Student: The target is the growth inhibitor PemK, from Mycobacteriaceae. Where does the binder sit on it?

Target sequence: MALKTIQYRGVYQVLDTDLRLHPHPDDRNQKDTNKKRYFVVLSNREVCYSDDWKYVVGCPTSTDDDQATEYCVHAPKGAGNLPQDCWIRVPAVQPLDKSVLHKGQYCGELKGDPRERLEEAIVDMIGLLT

Starting binder: HDFDEYQIAFLIALKIEALEIVIDNSERFGISDEDLEELISIQKKLIKALASGDYEEMKELLDDKKLQKIKKKMRKYVEKRRK

In silico complex, binder last:
């Protein structure tokens, strides 16, 4: 039995301390080692499914509407089995060791309109549309 | 003196993902058959450069002029559809 594969366009709950996050000005210098958030996988299927690749790329989420910025993508409750509305923070795209995802909790696959909008935002932000 | 090889590899990985999205959805992005062949060729070069750790090739591919021409056409098409 091979290790459980990372799911293409999968949504995972992970610890904030395992992510590179820029603190909000109102939360400066506060650390919460138990806080979690969702992370959406963007890597292609070969990277996700092969044990030869130790990292994926993806985007953290935020529930704070006041921090939605350019390129952030709204994911409604239920998208990827998300428990509430949130913003996928495409400008915060980052590499992540697969071990973080294995230790986290898989929520579901992002599908439909939120997935399409995320894919368009990635294409736009990486400079293929601009 | 250092290229940050990690950052270069990360940018190449992101471009591979963005190209895959465009290639898989060429009609949505208004990509002609000729341009589609070029995008596939560019993606293959990026994948090969990343797999081999050829950072000089990676840097050259980030500035590919054929890709820039295709991006301009794609941007115009997508903007036209939105109006």
């Amino acid at each position: 039995m091979a290790l459980k594969t990372i799911q293409y366009r999968g949504v995972y709950q992970v610890l904030d301390t395992d992510l590179r996050l820029h603190p909000h000005p109102d939360d400066r210098n506060q650390k919460d080692t138990n806080k979690k958030r969702y992370f959406v996988v963007l890597s292609n299927r070969e990277v996700c499914y092969s044990d030869d690749w130790k990292y994926v790329v993806g985007c953290p989420t935020s529930t704070d509407d006041d921090q939605a910025t350019e390129y952030c993508v709204h994911a409604p409750k239920g998208a990827g089995n998300l428990p509430q509305d949130c913003w996928i923070r495409v400008p915060a795209v980052q590499p992540l060791d697969k071990s973080v995802l294995h230790k986290g909790q898989y929520c579901g696959e992002l599908k439909g309109d939120p997935r399409e909008r995320l894919e368009e935002a990635i294409v736009d932000m990486i400079g293929l549309l601009t | 003196h250092d290229f940050d090889e990690y950052q270069i590899a990360f940018l190449i990985a992101l471009k591979i993902e963005a190209l895959e999205i465009v290639i898989d959805n060429s009609e949505r992005f208004g990509i002609s058959d000729e341009d589609l062949e070029e995008l596939i060729s560019i993606q293959k070069k990026l994948i090969k450069a990343l797999a081999s750790g050829d950072y000089e090739e990676m840097k050259e591919l980030l500035d590919d002029k054929k890709l820039q021409k295709i991006k301009k056409k794609m941007r115009k098409y997508v903007e036209k559809r939105r109006k």

Tutor: Binder helices 1 and 4 cover the target's C-terminal stretch, roughly E119 to L129. Helix 1 also reaches target S43, N44, V57 and V93 to P95. All structures and binding changes here are computational predictions, not observations.

Student: Take the starting binder as the current lead. Is L67->A, in its helix 4, beneficial, detrimental or neutral?

Tutor: Detrimental, by prediction. Leucine only grazes target L128, and alanine has no steady contact. Losing so little hardly explains the result, though leucine may also support the binder's fold.

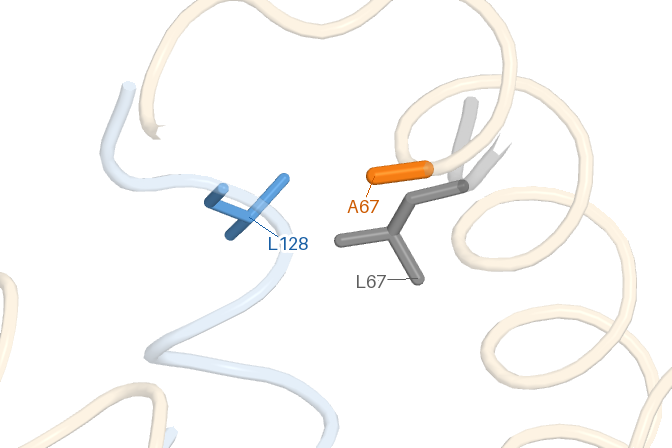
L67->A near target L128, with the old side chain gray, the new one orange and target residues blue. In every panel, a dashed line is a polar contact in that particular model; the text goes by what most predictions agree on, which may be fewer bonds.

Student: Would K71->S, also in helix 4, hurt binding?

Tutor: Yes, it's predicted to hurt. Lysine packs against target G127 and L128 and hydrogen-bonds to the G127 backbone. Serine, probably too short, just brushes G127 and T130.

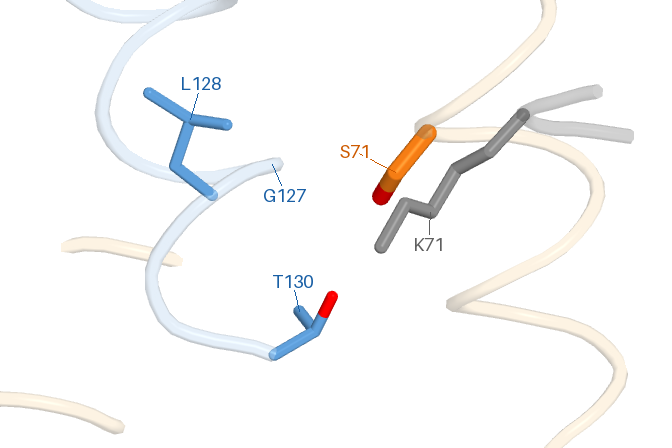
K71->S beside target G127, L128 and T130.

Student: Is R28->W, in helix 1, an improvement or a regression?

Tutor: A large predicted regression. Arginine lies at the fringe of target E116, E119 and E120, and the tryptophan design cannot be placed reliably. That acidic patch plausibly prefers a positive charge.

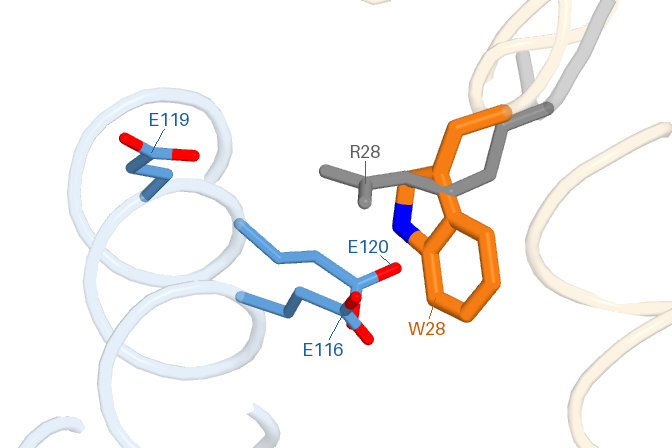
R28->W near target E116, E119 and E120.

Student: Do F29->W, L50->E and R82->L together help or hurt?

Tutor: They're expected to hurt. In the current lead, F29 rests on target E120 and V123, R82 skims E120, and L50 makes no lasting contact. The new binding arrangement is uncertain, and no one substitution can be blamed.

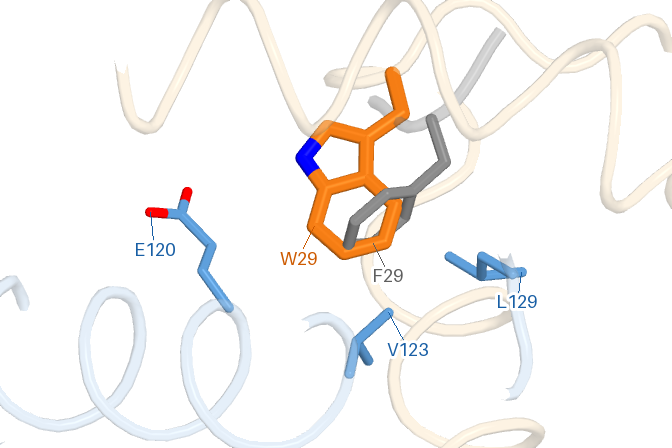
F29->W with target E120, V123 and L129.

Student: Would L19->F, in helix 1, raise or lower binding?

Tutor: Raise it, the model says, so this becomes the current lead. Both side chains touch target L128, but the ring may cover it better. Binder V78 also gains packing on target L129, and binder R82 a salt bridge to target D124.

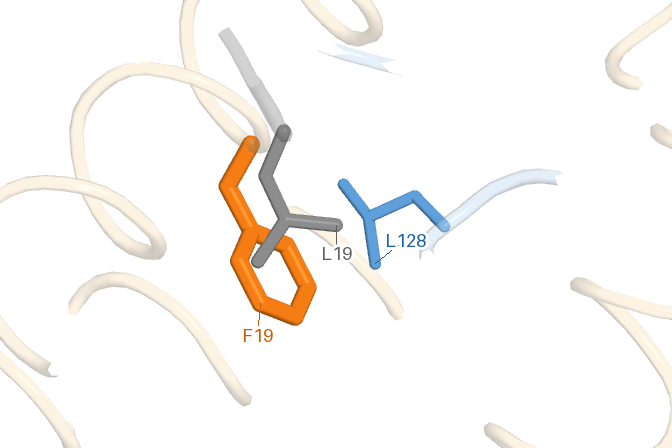
L19->F beside target L128.

Student: How would you label R75->H, in helix 4?

Tutor: Predicted detrimental. Histidine keeps arginine's packing on target L129 and adds a hydrogen bond to its backbone. However, binder E17 loses one to target N44, which may outweigh the gain.

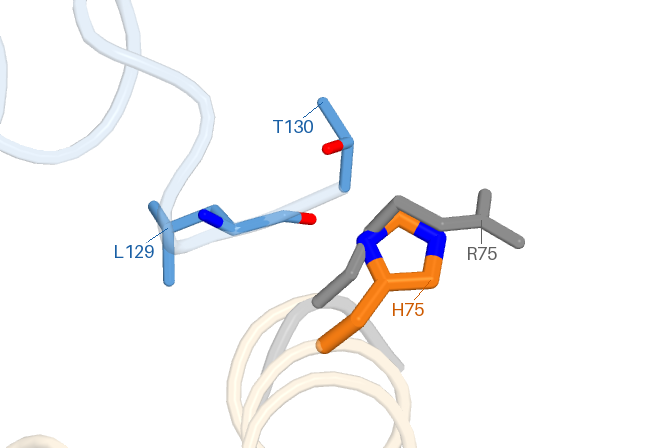
R75->H beside target L129 and T130.

Student: Would F29->Y alone hurt?

Tutor: Yes, it's predicted to hurt badly. The ring keeps target V123 but trades E120 for L129. Contacts shift along helix 1, where E17 loses a hydrogen bond to target N44 and R28 a salt bridge to target E119. Even a hydroxyl may disturb the helix's seating.

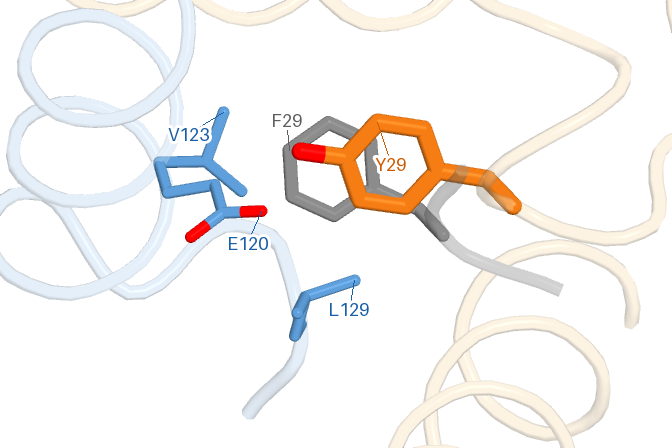
F29->Y with target E120, V123 and L129.

Student: Is A18->F, in helix 1, a step forward or back?

Tutor: A long step back, as modelled. Alanine nestles against target V123 and L128, while phenylalanine yields no trustworthy complex. There is probably no room for a ring.

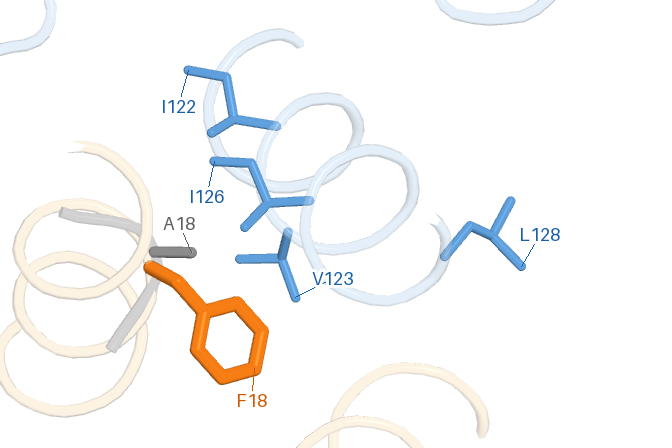
A18->F with target I122, V123, I126 and L128.

Student: Do D24->F, F29->V and K71->L help or hurt?

Tutor: They're predicted to hurt greatly. They replace a faint touch on target Y8 and R45, a ring on target E120 and V123, and a hydrogen-bond donor to target G127. With no dependable structure, their effects can't be separated.

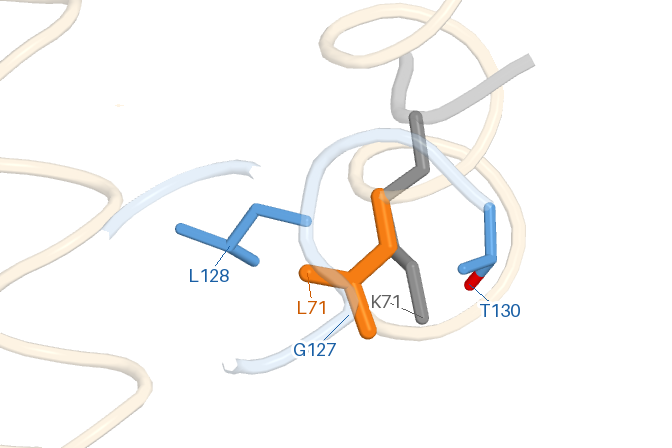
K71->L laid onto the earlier design's pose, with target G127, L128 and T130.

Student: Would V78->K, in helix 4, raise or lower binding?

Tutor: Lower it, by prediction. Lysine forms a salt bridge with target D124, but both this position and binder R75 let go of target L129. An exposed charge pair may not repay the lost hydrophobic packing.

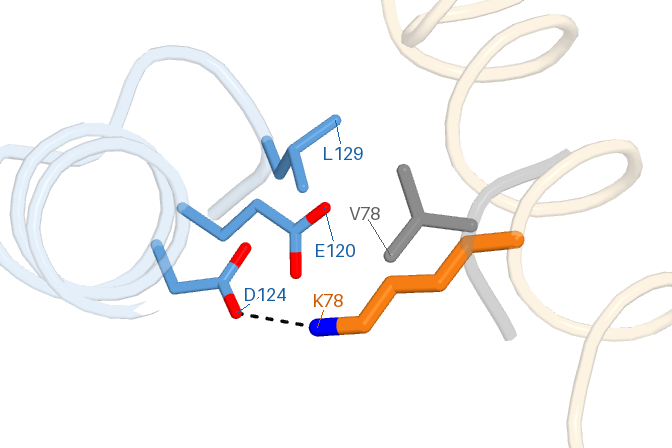
V78->K with target E120, D124 and L129.

Student: What label fits F10->W, in helix 1?

Tutor: Detrimental, in the model. Phenylalanine contacts target V57, V93, Q94 and P95, whereas tryptophan keeps only the last two. The larger ring apparently fits less well against the valines.

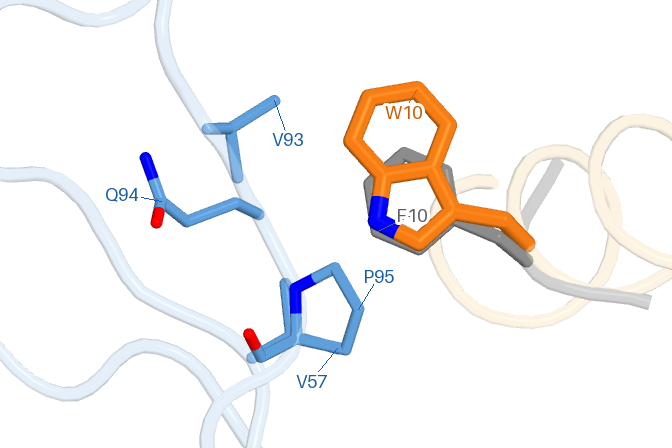
F10->W with target V57, V93, Q94 and P95.

Student: Would M74->A, in helix 4, hurt?

Tutor: Yes, a large loss is predicted. Methionine lies against target L128 and L129, which alanine doesn't reach, and binder V78 also leaves L129. This hydrophobic patch seems to need a longer side chain.

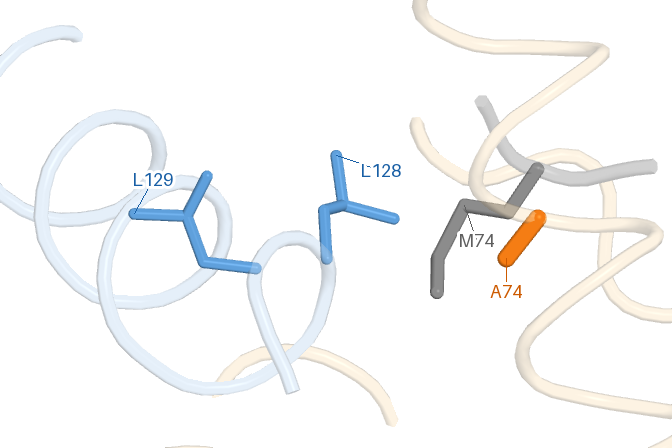
M74->A beside target L128 and L129.

Student: Are I21->V, F29->Y and R75->S together an improvement or a regression?

Tutor: A severe predicted regression. All three original residues touch the target: I21 at E119, I122 and V123, F29 at E120 and V123, and R75 at L129. The variant finds no convincing placement, leaving the cause open.

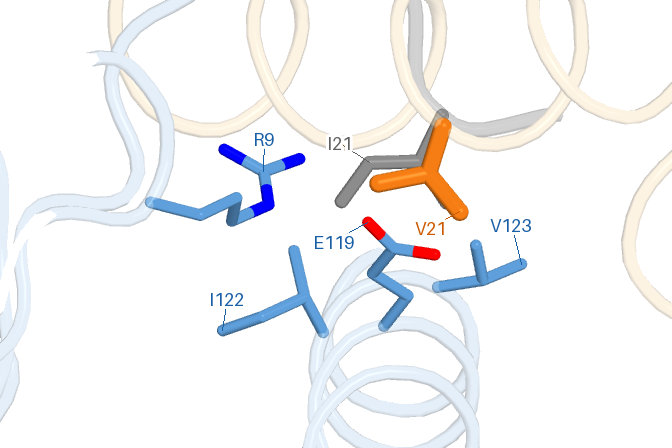
I21->V with target R9, E119, I122 and V123.

Student: Do F29->Y, A51->K and K71->L help or hurt?

Tutor: They're predicted to help, and all three enter the current lead. Y29 moves from target E120 and V123 to L129. L71 keeps target L128 but loses lysine's hydrogen bond. In helix 2, where alanine had no steady contact, K51 packs on target W53 and forms a salt bridge with target D52. That new anchor is a plausible contributor, but it isn't isolated. Since tyrosine alone fared badly, context evidently matters.

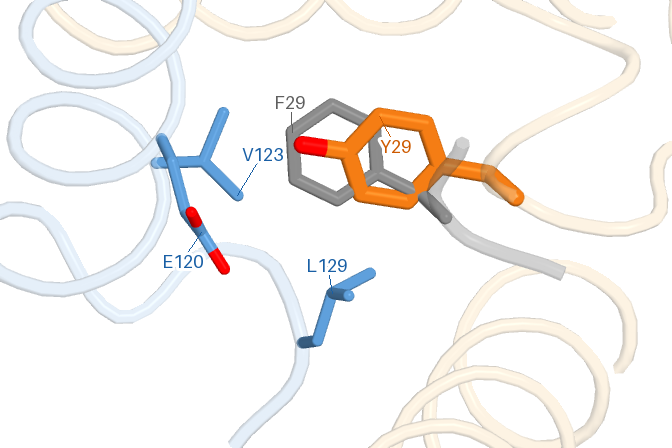
F29->Y with target E120, V123 and L129.

Student: Would I21->T, in helix 1, raise or lower binding?

Tutor: Lower it sharply, the model suggests. Threonine retains target E119 and V123 but loses I122. A smaller, polar side chain probably fills this largely hydrophobic spot poorly.

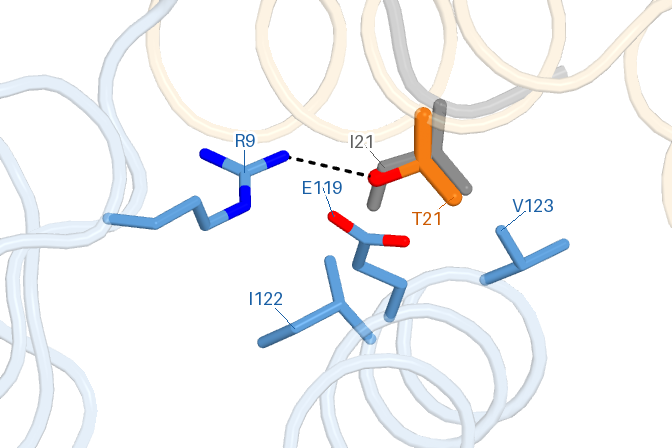
I21->T with target R9, E119, I122 and V123.

Student: Is F10->M beneficial, detrimental or neutral?

Tutor: Strongly detrimental, as computed. Like tryptophan, methionine keeps target Q94 and P95 but loses V57 and V93. That suggests phenylalanine's shape matters beyond its hydrophobicity.

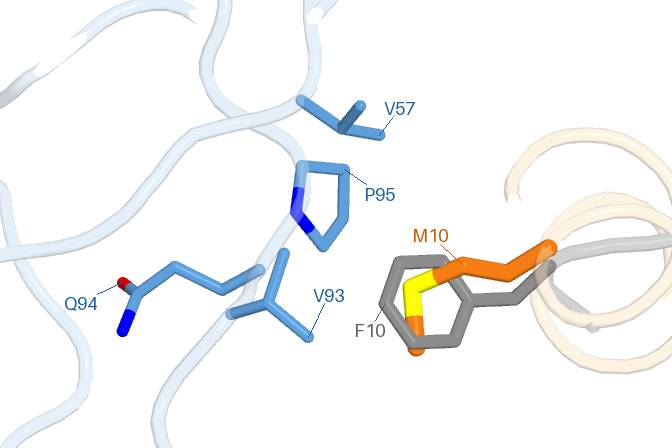
F10->M with target V57, V93, Q94 and P95.

Student: Would Y29->D hurt?

Tutor: Yes, it's expected to hurt a lot. The ring that rested on target L129 is gone, and no reliable complex emerges. Aspartate may also be repelled by nearby target E120.

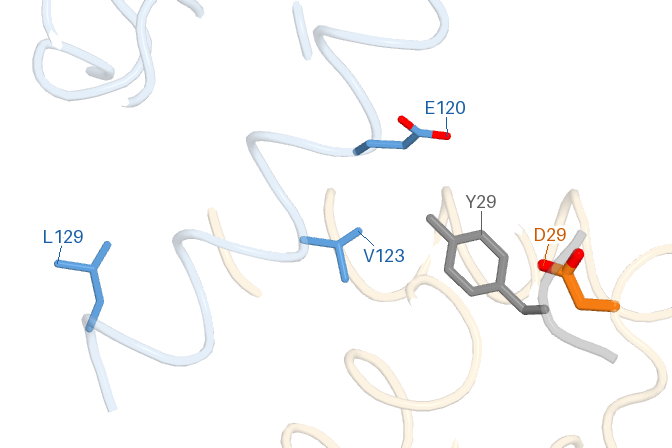
Y29->D with target E120, V123 and L129.

Student: Is R75->I an improvement or a regression?

Tutor: A major predicted regression. The contact moves from target L129 to G127, and binder E17 loses both its packing and a hydrogen bond to target N44. The damage may come from that wider rearrangement.

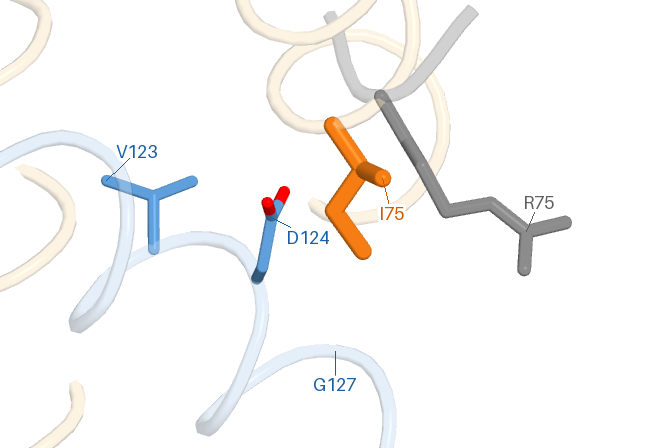
R75->I with target V123, D124 and G127, the old binder laid onto the new pose.

Student: On the current lead, does R75->H help or hurt?

Tutor: It's predicted to help, and is carried forward. The binder shifts, and histidine leaves target L129 to pack on G127 and L128, hydrogen-bonding to the side chain and backbone of D124. Binder Y29 now meets target E120. This substitution fared worse earlier, so the intervening changes at 29, 51 and 71 presumably enable the new arrangement.

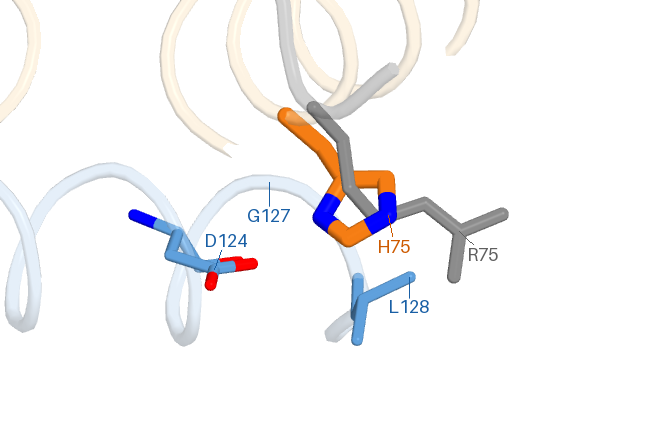
R75->H with target D124, G127 and L128, the old binder laid onto the new pose.

Student: Which design is best overall?

Tutor: That one, combining L19->F, F29->Y, A51->K, K71->L and R75->H. It is predicted to bind far better than the start, with a confidently modelled interface.

Final binder: HDFDEYQIAFLIALKIEAFEIVIDNSERYGISDEDLEELISIQKKLIKALKSGDYEEMKELLDDKKLQKILKKMHKYVEKRRK

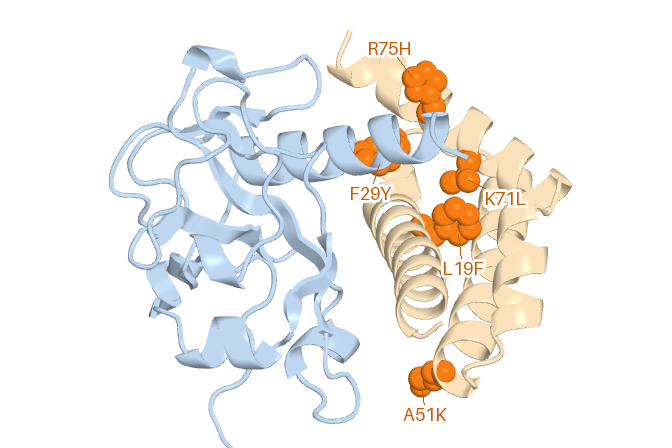
The final complex, with the target pale blue, the binder pale orange and side chains that differ from the start as orange spheres.

Student: So what does this target want from a binder?

Tutor: The predictions favor well-fitted hydrophobic side chains: binder F10 on target V57 and V93 to P95, I21 on target I122 and V123, and a small A18 by target I126. Binder M74 and V78 also cover target V123. Phenylalanine is preferred to leucine at 19, though it makes no steady contact in the final pose.

Around these, they favor complementary polar groups. Binder E17 hydrogen-bonds to target N44, while R28, R81 and R82 pair with the target's acidic E116, E120 and D124. Binder K51 meets target E46 and W53, and H75 hydrogen-bonds to target D124. Y29 and H75 pay off only in combination with other changes.

Avoid bulk at binder position 18, tryptophan at 10 or 28, methionine at 10, threonine at 21, aspartate at 29, isoleucine at 75, lysine at 78, and very short side chains at 67, 71 or 74.